# Mutating a minibinder against a Bacteroidota SRPBCC family protein

Target, an SRPBCC family protein from Bacteroidota: MIEFPSKTRIHNTAENIYNFLADFNNFKNIIPEERVKNYRSTKETCAFQVENMPEFRLKMGTNKPVTTIEMVPESSSGIHFMLSISLEPCTESTTEVTLKLQADLNPFMKMMAGKALQTFVDTLAVKLKNHMEC

Starting minibinder: NESREEELRRLEEMLRRSKELYEVVMILVRIYGLDPDGNEDVRAQIRFMRRIIRELEEMIRRVRAQ

Modelled complex:
């Protein structure tokens, strides 16, 4: 497994960040609505279509309340990946958030897509921070 | 010395996994709002992935034609 980590400090509590991330019904609030069709969700799953691409499906992995959120593809076929988000309180109002995208990539695939995947994780960290600090 | 059939299997597996990876990258880039016009590194990576896929397709065609 290859990892793409990003770390940020968010001026919000770990509980609030966890409650936001652990519910896929909240996820539509940070997705560009103009690029996504037929978004539907439960707390533990979501499904949507990006442009003319096949429907994309996510589910929660093993979450640990207030500490860890895991998101994985709902399908077992294709590239296996996991986005894990770890929350560590720094103060009563500030949380250190570590995002890791783990993917089943060989060295050739890392060379092919690694910059895009790292940029994605860094961008997600920024978007989460901005959303949670508004 | 790798046989022609072994080389084709390897190339075909590389192509299949490369296409799967490309699909995931495109989905992730789009659902998290990356602006390809404003992010040259991501645009360049996407162009590179497309080039690799085309090159694998061409290599497979050439090996099959031998």
């Amino acid at each position: 497994m290859i990892e793409f980590p990003s770390k940020t400090r968010i001026h919000n509590t770990a509980e609030n960040i966890y409650n936001f991330l652990a519910d896929f019904n909240n996820f539509k609030n940070i997705i560009p609505e103009e690029r996504v069709k037929n978004y539907r969700s439960t707390k533990e799953t979501c499904a949507f279509q990006v442009e003319n691409m096949p429907e994309f499906r996510l589910k929660m992995g093993t979450n640990k309340p207030v500490t860890t959120i895991e998101m994985v593809p709902e399908s077992s076929s294709g590239i296996h990946f996991m986005l894990s988000i770890s929350l560590e309180p720094c103060t009563e109002s500030t949380t250190e958030v570590t995002l890791k995208l783990q993917a089943d990539l060989n060295p050739f695939m890392k060379m092919m897509a690694g910059k895009a995947l790292q940029t994605f994780v860094d961008t997600l960290a920024v978007k989460l921070k901005n959303h949670m600090e508004c | 010395n790798e046989s022609r059939e072994e080389e084709l299997r390897r190339l075909e597996e590389m192509l299949r996994r490369s296409k799967e990876l490309y699909e995931v990258v495109m989905i992730l880039v789009r659902i998290y709002g990356l602006d390809p016009d404003g992010n040259e590194d991501v645009r360049a990576q996407i162009r590179f992935m497309r080039r690799i896929i085309r090159e694998l397709e061409e290599m497979i065609r050439r090996v099959r034609a031998q």

All structures and binding effects described here are computed predictions, not measurements.

## Trial 1: I31A

In the starting design, binder I31 on helix 1 packs against the target's strand residue F48 and loop residue V50. What happens to binding when I31A is introduced?

Prediction: Binding increases. A31 only grazes target I31, P32, R35, V36, F48 and V50. Binder L28 now reaches target F56 and binder Y32 reaches target I31, while binder Q45 stops packing on target K115. The branched isoleucine may have crowded this spot, so that alanine lets its neighbours settle closer. I31A is carried forward, and this variant becomes the working design, the best so far and the basis for comparison.

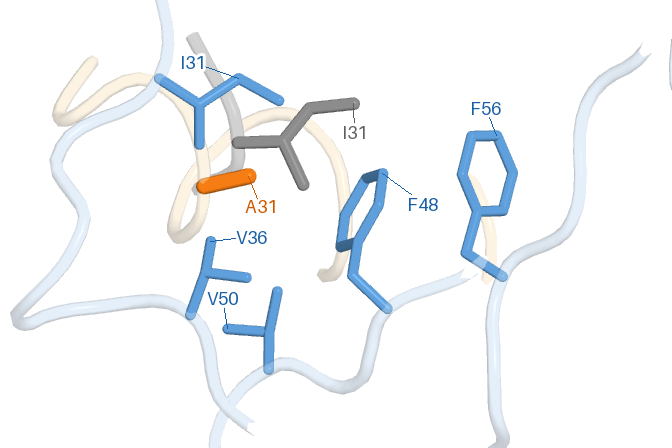
I31A near target F48 and V50, with the old side chain gray, the new one orange and target residues blue. Here and below, any dashes link polar atoms that lie close in one sampled model; the text follows the consensus of the predictions, so the two can differ.

## Trial 2: Y32L

Binder Y32, on helix 1, touches target I31 and the helical residues F120, L124 and K127. Does Y32L leave binding intact?

Prediction: Yes, and it improves it. L32 keeps F120, L124 and K127, and exchanges target I31 for T123. Binder V24 gains target I79 and F81, although binder L34 leaves target F120 and binder Q45 loses packing on target M112 and a hydrogen bond to the target's K115 backbone. A compact aliphatic side chain probably fits this largely nonpolar surface better than a long phenol. The working design becomes I31A/Y32L.

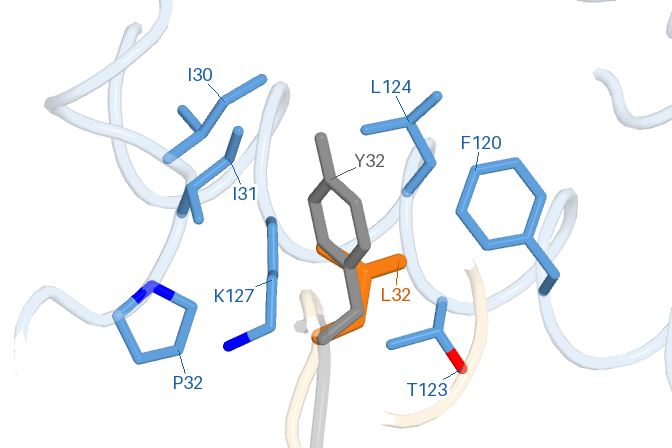
Y32L beside target F120, T123, L124 and K127.

## Trial 3: E13N

Binder E13, on helix 1, has no steady contact with the target. Is E13N favourable or unfavourable for binding?

Prediction: Neither; it looks neutral. N13 also lacks a lasting partner, so removing the negative charge presumably matters little here. The working design is unchanged.

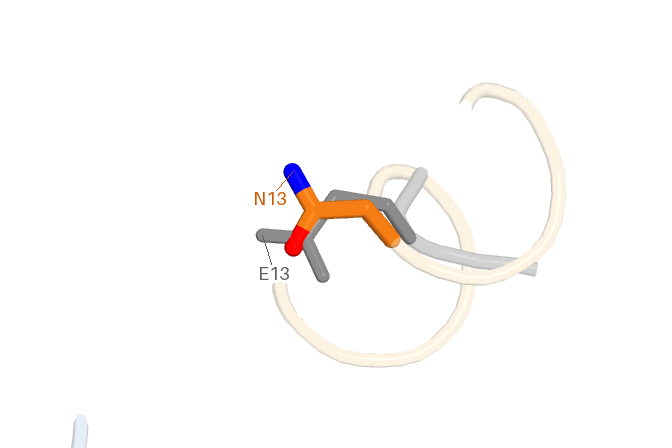
E13N, with no target residue close enough to be drawn.

## Trial 4: V29A

Binder V29, on helix 1, lightly brushes target A116 and F120. Is the V29A variant worth pursuing for binding?

Prediction: Not for binding, which is about the same. Binder A29, V25 and L34 now pack on target F120, and binder A31 on target F48. However, binder V24 loses target I79 and F81, and binder V25 loses target L117. The smaller side chain seems to redistribute packing without a net gain, and V29 stays.

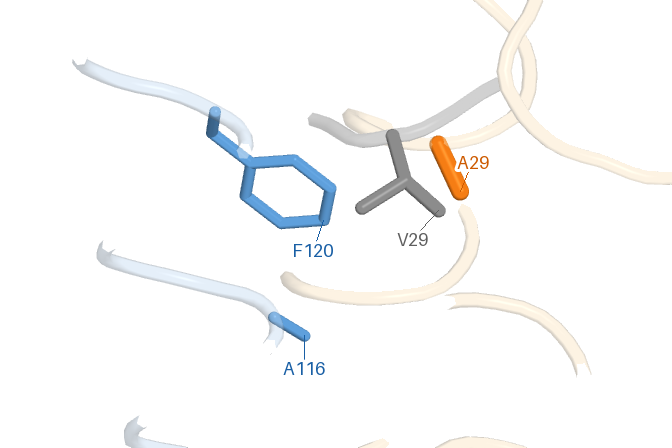
V29A next to target A116 and F120.

## Trial 5: R30D

Binder R30, on helix 1, packs on the target's loop residues V50 and E51 and forms a salt bridge with E51. Does R30D strengthen the binder's hold on the target?

Prediction: No, binding gets weaker. D30 keeps V50 and makes a salt bridge with target R35 instead. Binder I27 and A31 gain target F48, and the binder's L32 backbone hydrogen-bonds to target K127. These additions apparently cannot replace a long, positive side chain paired with E51, which aspartate may also repel. R30 is retained.

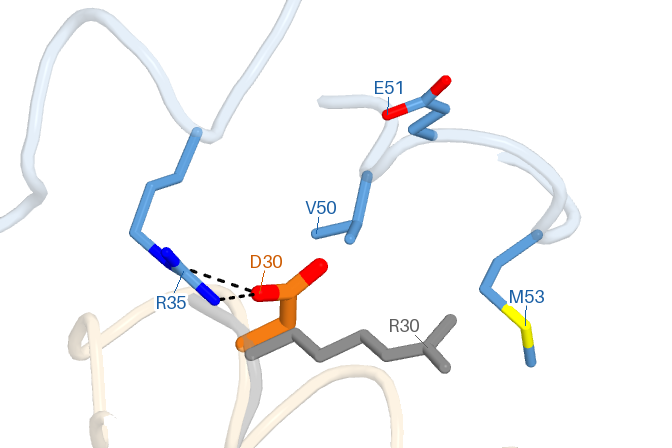
R30D among target R35, V50, E51 and M53.

## Trial 6: E20M

Binder E20, on helix 1, lies against the target's loop residues G78 and I79. How does binding respond to E20M?

Prediction: Binding stays put. M20 packs on the same residues. The contact probably relies on the carbon stretch that glutamate and methionine share, with little reward for a nonpolar tip. The working design keeps E20.

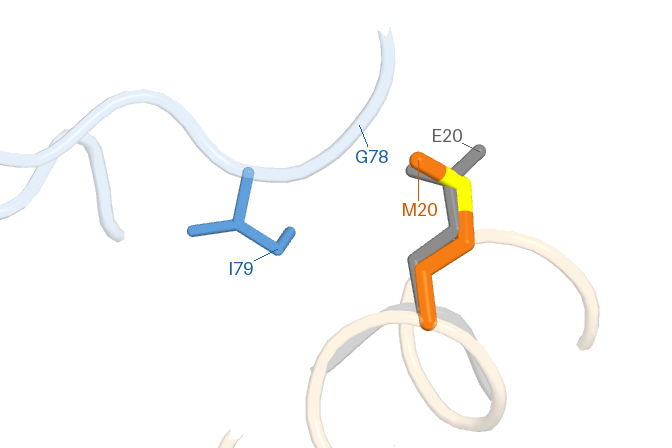
E20M against target G78 and I79.

## Trial 7: L21S

Binder L21, on helix 1, sits among target I79, L105, M109 and A113. Does binding survive L21S intact?

Prediction: No, binding is severely impaired. S21 retains only M109. Binder R17 loses its hydrogen bond to the target's D104 backbone, binder D37 its salt bridge with target R35, and binder I53 its packing on target M112, although binder Q45 recovers the contacts lost in trial 2. Small, polar serine likely leaves a hydrophobic pocket unfilled. L21 stays.

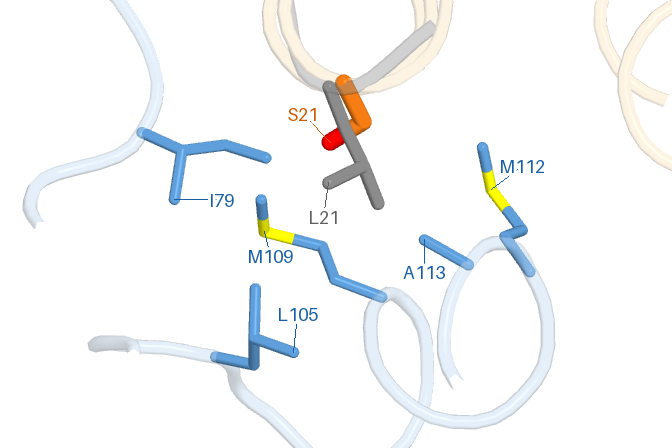
L21S amid target I79, L105, M109 and A113.

## Trial 8: R30Y

Binder R30 both packs on target V50 and E51 and pairs with the charge of E51. Is R30Y favourable or unfavourable for binding?

Prediction: Unfavourable. Y30 preserves the packing but cannot form the salt bridge. The gains at target F48 and K127 seen with R30D recur, while binder L28, D37 and V42 lose target F56, R35 and T119, respectively. Both replacements give up the pairing with E51, which suggests that the positive charge matters and bulk alone is insufficient. The working design keeps R30.

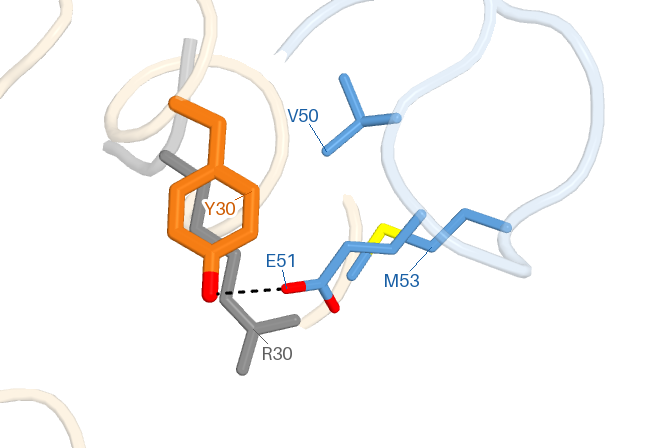
R30Y beside target V50, E51 and M53.

## Trial 9: V25W

Binder V25, on helix 1, packs on the target's helical residue L117. Does the V25W variant merit pursuing for binding?

Prediction: No, it binds far worse. W25 keeps L117, packs on target A116 and hydrogen-bonds to its backbone, and small gains appear elsewhere. But binder V24 loses target I79 and F81, and binder D37 loses its salt bridge with target R35. Tryptophan may be too large to let the helix sit properly, despite its extra local contacts. V25 is retained.

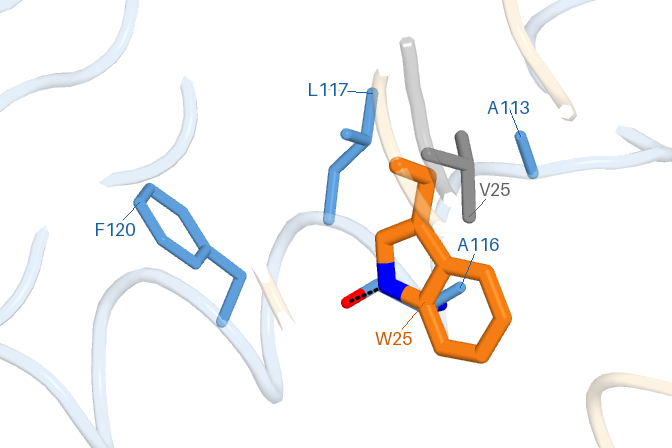
V25W near target A113, A116, L117 and F120.

## Trial 10: V24I

Binder V24, on helix 1, rests on target I79 and the strand residue F81. Does V24I tighten the binder's grip?

Prediction: No, binding stays roughly where it was. I24 touches the same residues. This hydrophobic site appears to accept an extra methylene without benefiting from it, and V24 stays.

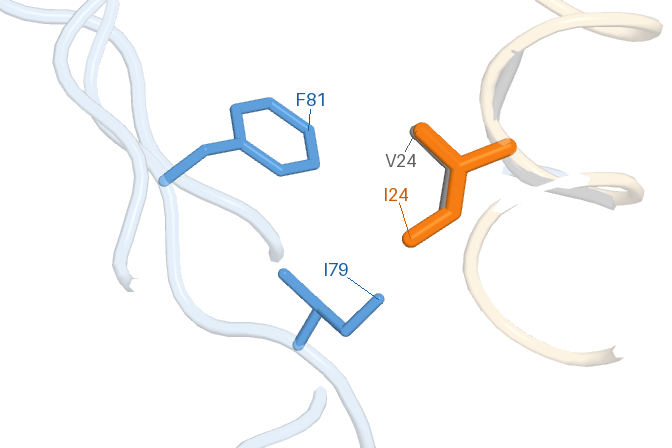
V24I against target I79 and F81.

## Trial 11: F48Q

The binder's own F48, on helix 2, packs on the target's helical residues M111 and M112. What does introducing F48Q do to binding?

Prediction: Binding holds about steady. Q48 only skims M111. Binder N39 gains target T119, and binder Q45 regains its packing on target M112 and its hydrogen bond to the target's K115 backbone. The ring may contribute little, or these gains may offset its loss. The mutation is not carried forward.

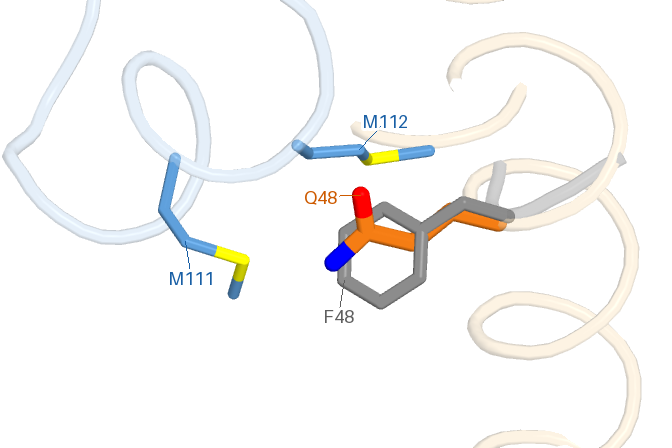
F48Q on the binder, near target M111 and M112.

## Trial 12: L21K

Binder L21 occupies the nonpolar site formed by target I79, L105, M109 and A113. Does L21K leave binding intact?

Prediction: No, it greatly impairs binding. The complex cannot be modelled with confidence, so no new contacts can be trusted. Burying lysine's charge among these residues would probably be costly. Together with L21S, this suggests that the site needs both bulk and hydrophobicity. L21 remains.

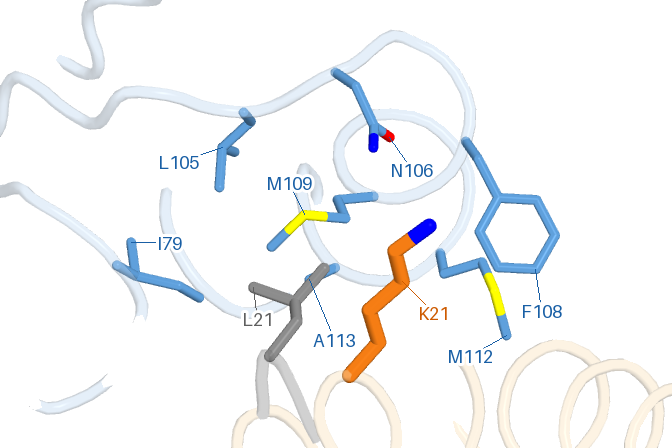
L21K near target I79, L105, M109 and A113.

## Trial 13: L32I

Binder L32 packs on target F120, T123, L124 and K127. Is L32I good or bad for binding?

Prediction: Neither; the effect looks neutral. I32 gives up L124, keeps the other partners and hydrogen-bonds through its backbone to K127. Binder D37 loses its salt bridge with target R35. Either branching pattern seems acceptable in an aliphatic side chain of this size. The working design keeps L32.

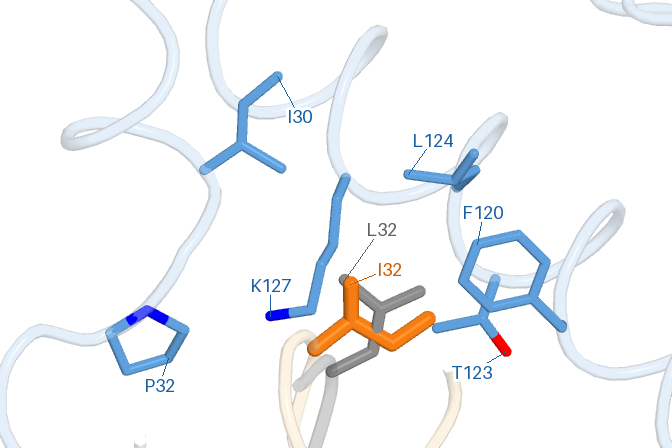
L32I beside target F120, T123, L124 and K127.

## Trial 14: F48I

Binder F48 lays its ring against target M111 and M112. Is F48I worth pursuing for binding?

Prediction: Not for binding; it is essentially unchanged. I48 has no persistent target contact, while binder D41 picks up target K115. As with glutamine, losing the ring costs little, which suggests that its packing is dispensable. Binder F48 stays.

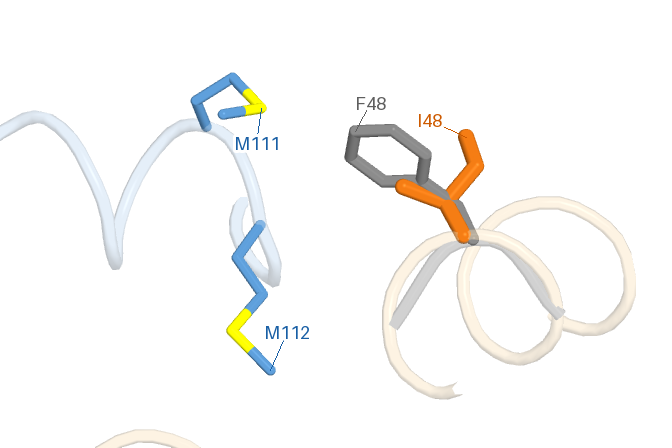
F48I on the binder, near target M111 and M112.

## Trial 15: V24R

Binder V24 meets the nonpolar side chains of target I79 and F81. Does V24R strengthen the binder's hold?

Prediction: No, binding gets much weaker. No reliable arrangement of the complex emerges, so the explanation is tentative. A site that accepts valine and isoleucine probably offers neither room nor a compensating charge for arginine. V24 is retained.

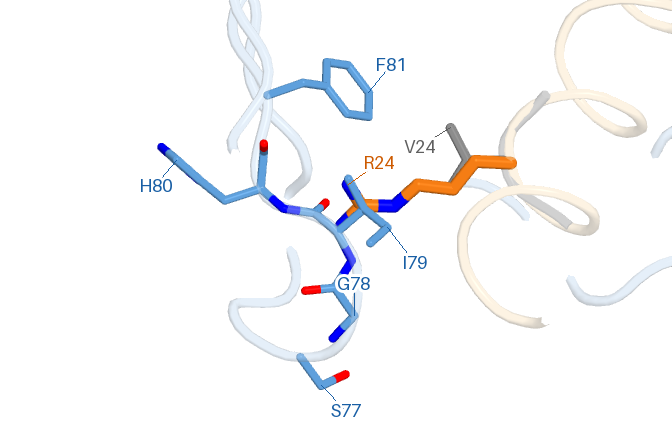
V24R near target I79 and F81, with the variant laid onto the earlier design's pose.

## Trial 16: F48Y

Binder F48 contacts the methionines M111 and M112 of the target. What happens to binding with F48Y?

Prediction: Binding stays about the same. Y48 keeps M112 but no longer packs on M111. With polar, aliphatic and aromatic replacements all neutral, the position appears permissive. The working design is unchanged.

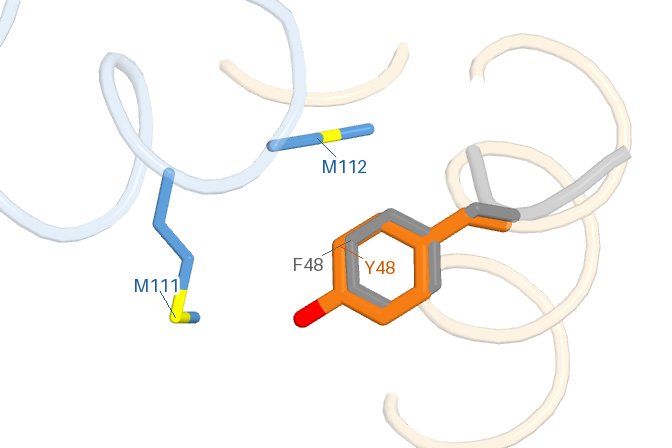
F48Y on the binder, beside target M111 and M112.

## The resulting design

The best design overall is I31A/Y32L. It is predicted to bind far better than the starting design, and its interface is modelled with confidence.

Final sequence: NESREEELRRLEEMLRRSKELYEVVMILVRALGLDPDGNEDVRAQIRFMRRIIRELEEMIRRVRAQ

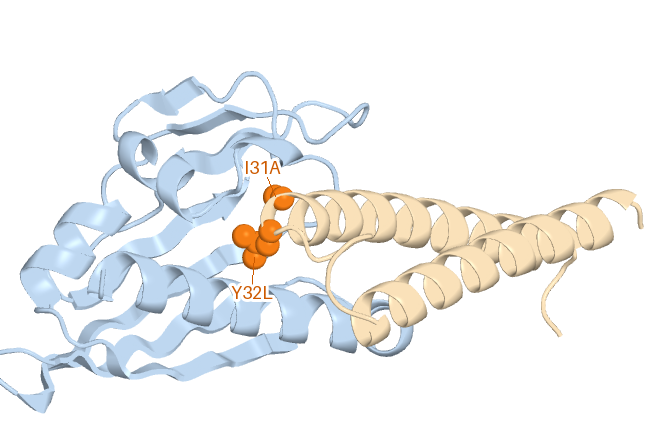
The final complex, with the target pale blue, the binder pale orange and the side chains changed by I31A/Y32L as orange spheres.

## What the target wants from a binder

The predictions favor a well-fitted hydrophobic face on binder helix 1. They support leucine at position 21, among target I79, L105, M109 and A113; valine or isoleucine at 24, against target I79 and F81; and a modest side chain such as valine at 25, against target L117. Further along, they favor arginine at 30 to pair with target E51, alanine over isoleucine at 31, and leucine or isoleucine over tyrosine at 32, against target F120, T123 and K127.

In the model, binder I27 and L28 also pack on target F56, and binder Q45, M49, I52 and I53 on helix 2 surround target M112, but no trial tests these positions. Binder positions 13, 20, 29 and 48 tolerate the mutations tried, without predicted gain.

The predictions argue against a small polar or a charged residue at 21, arginine at 24, tryptophan at 25 and loss of the positive charge at 30. They favor a matching size and chemistry at each site over simply adding contacts.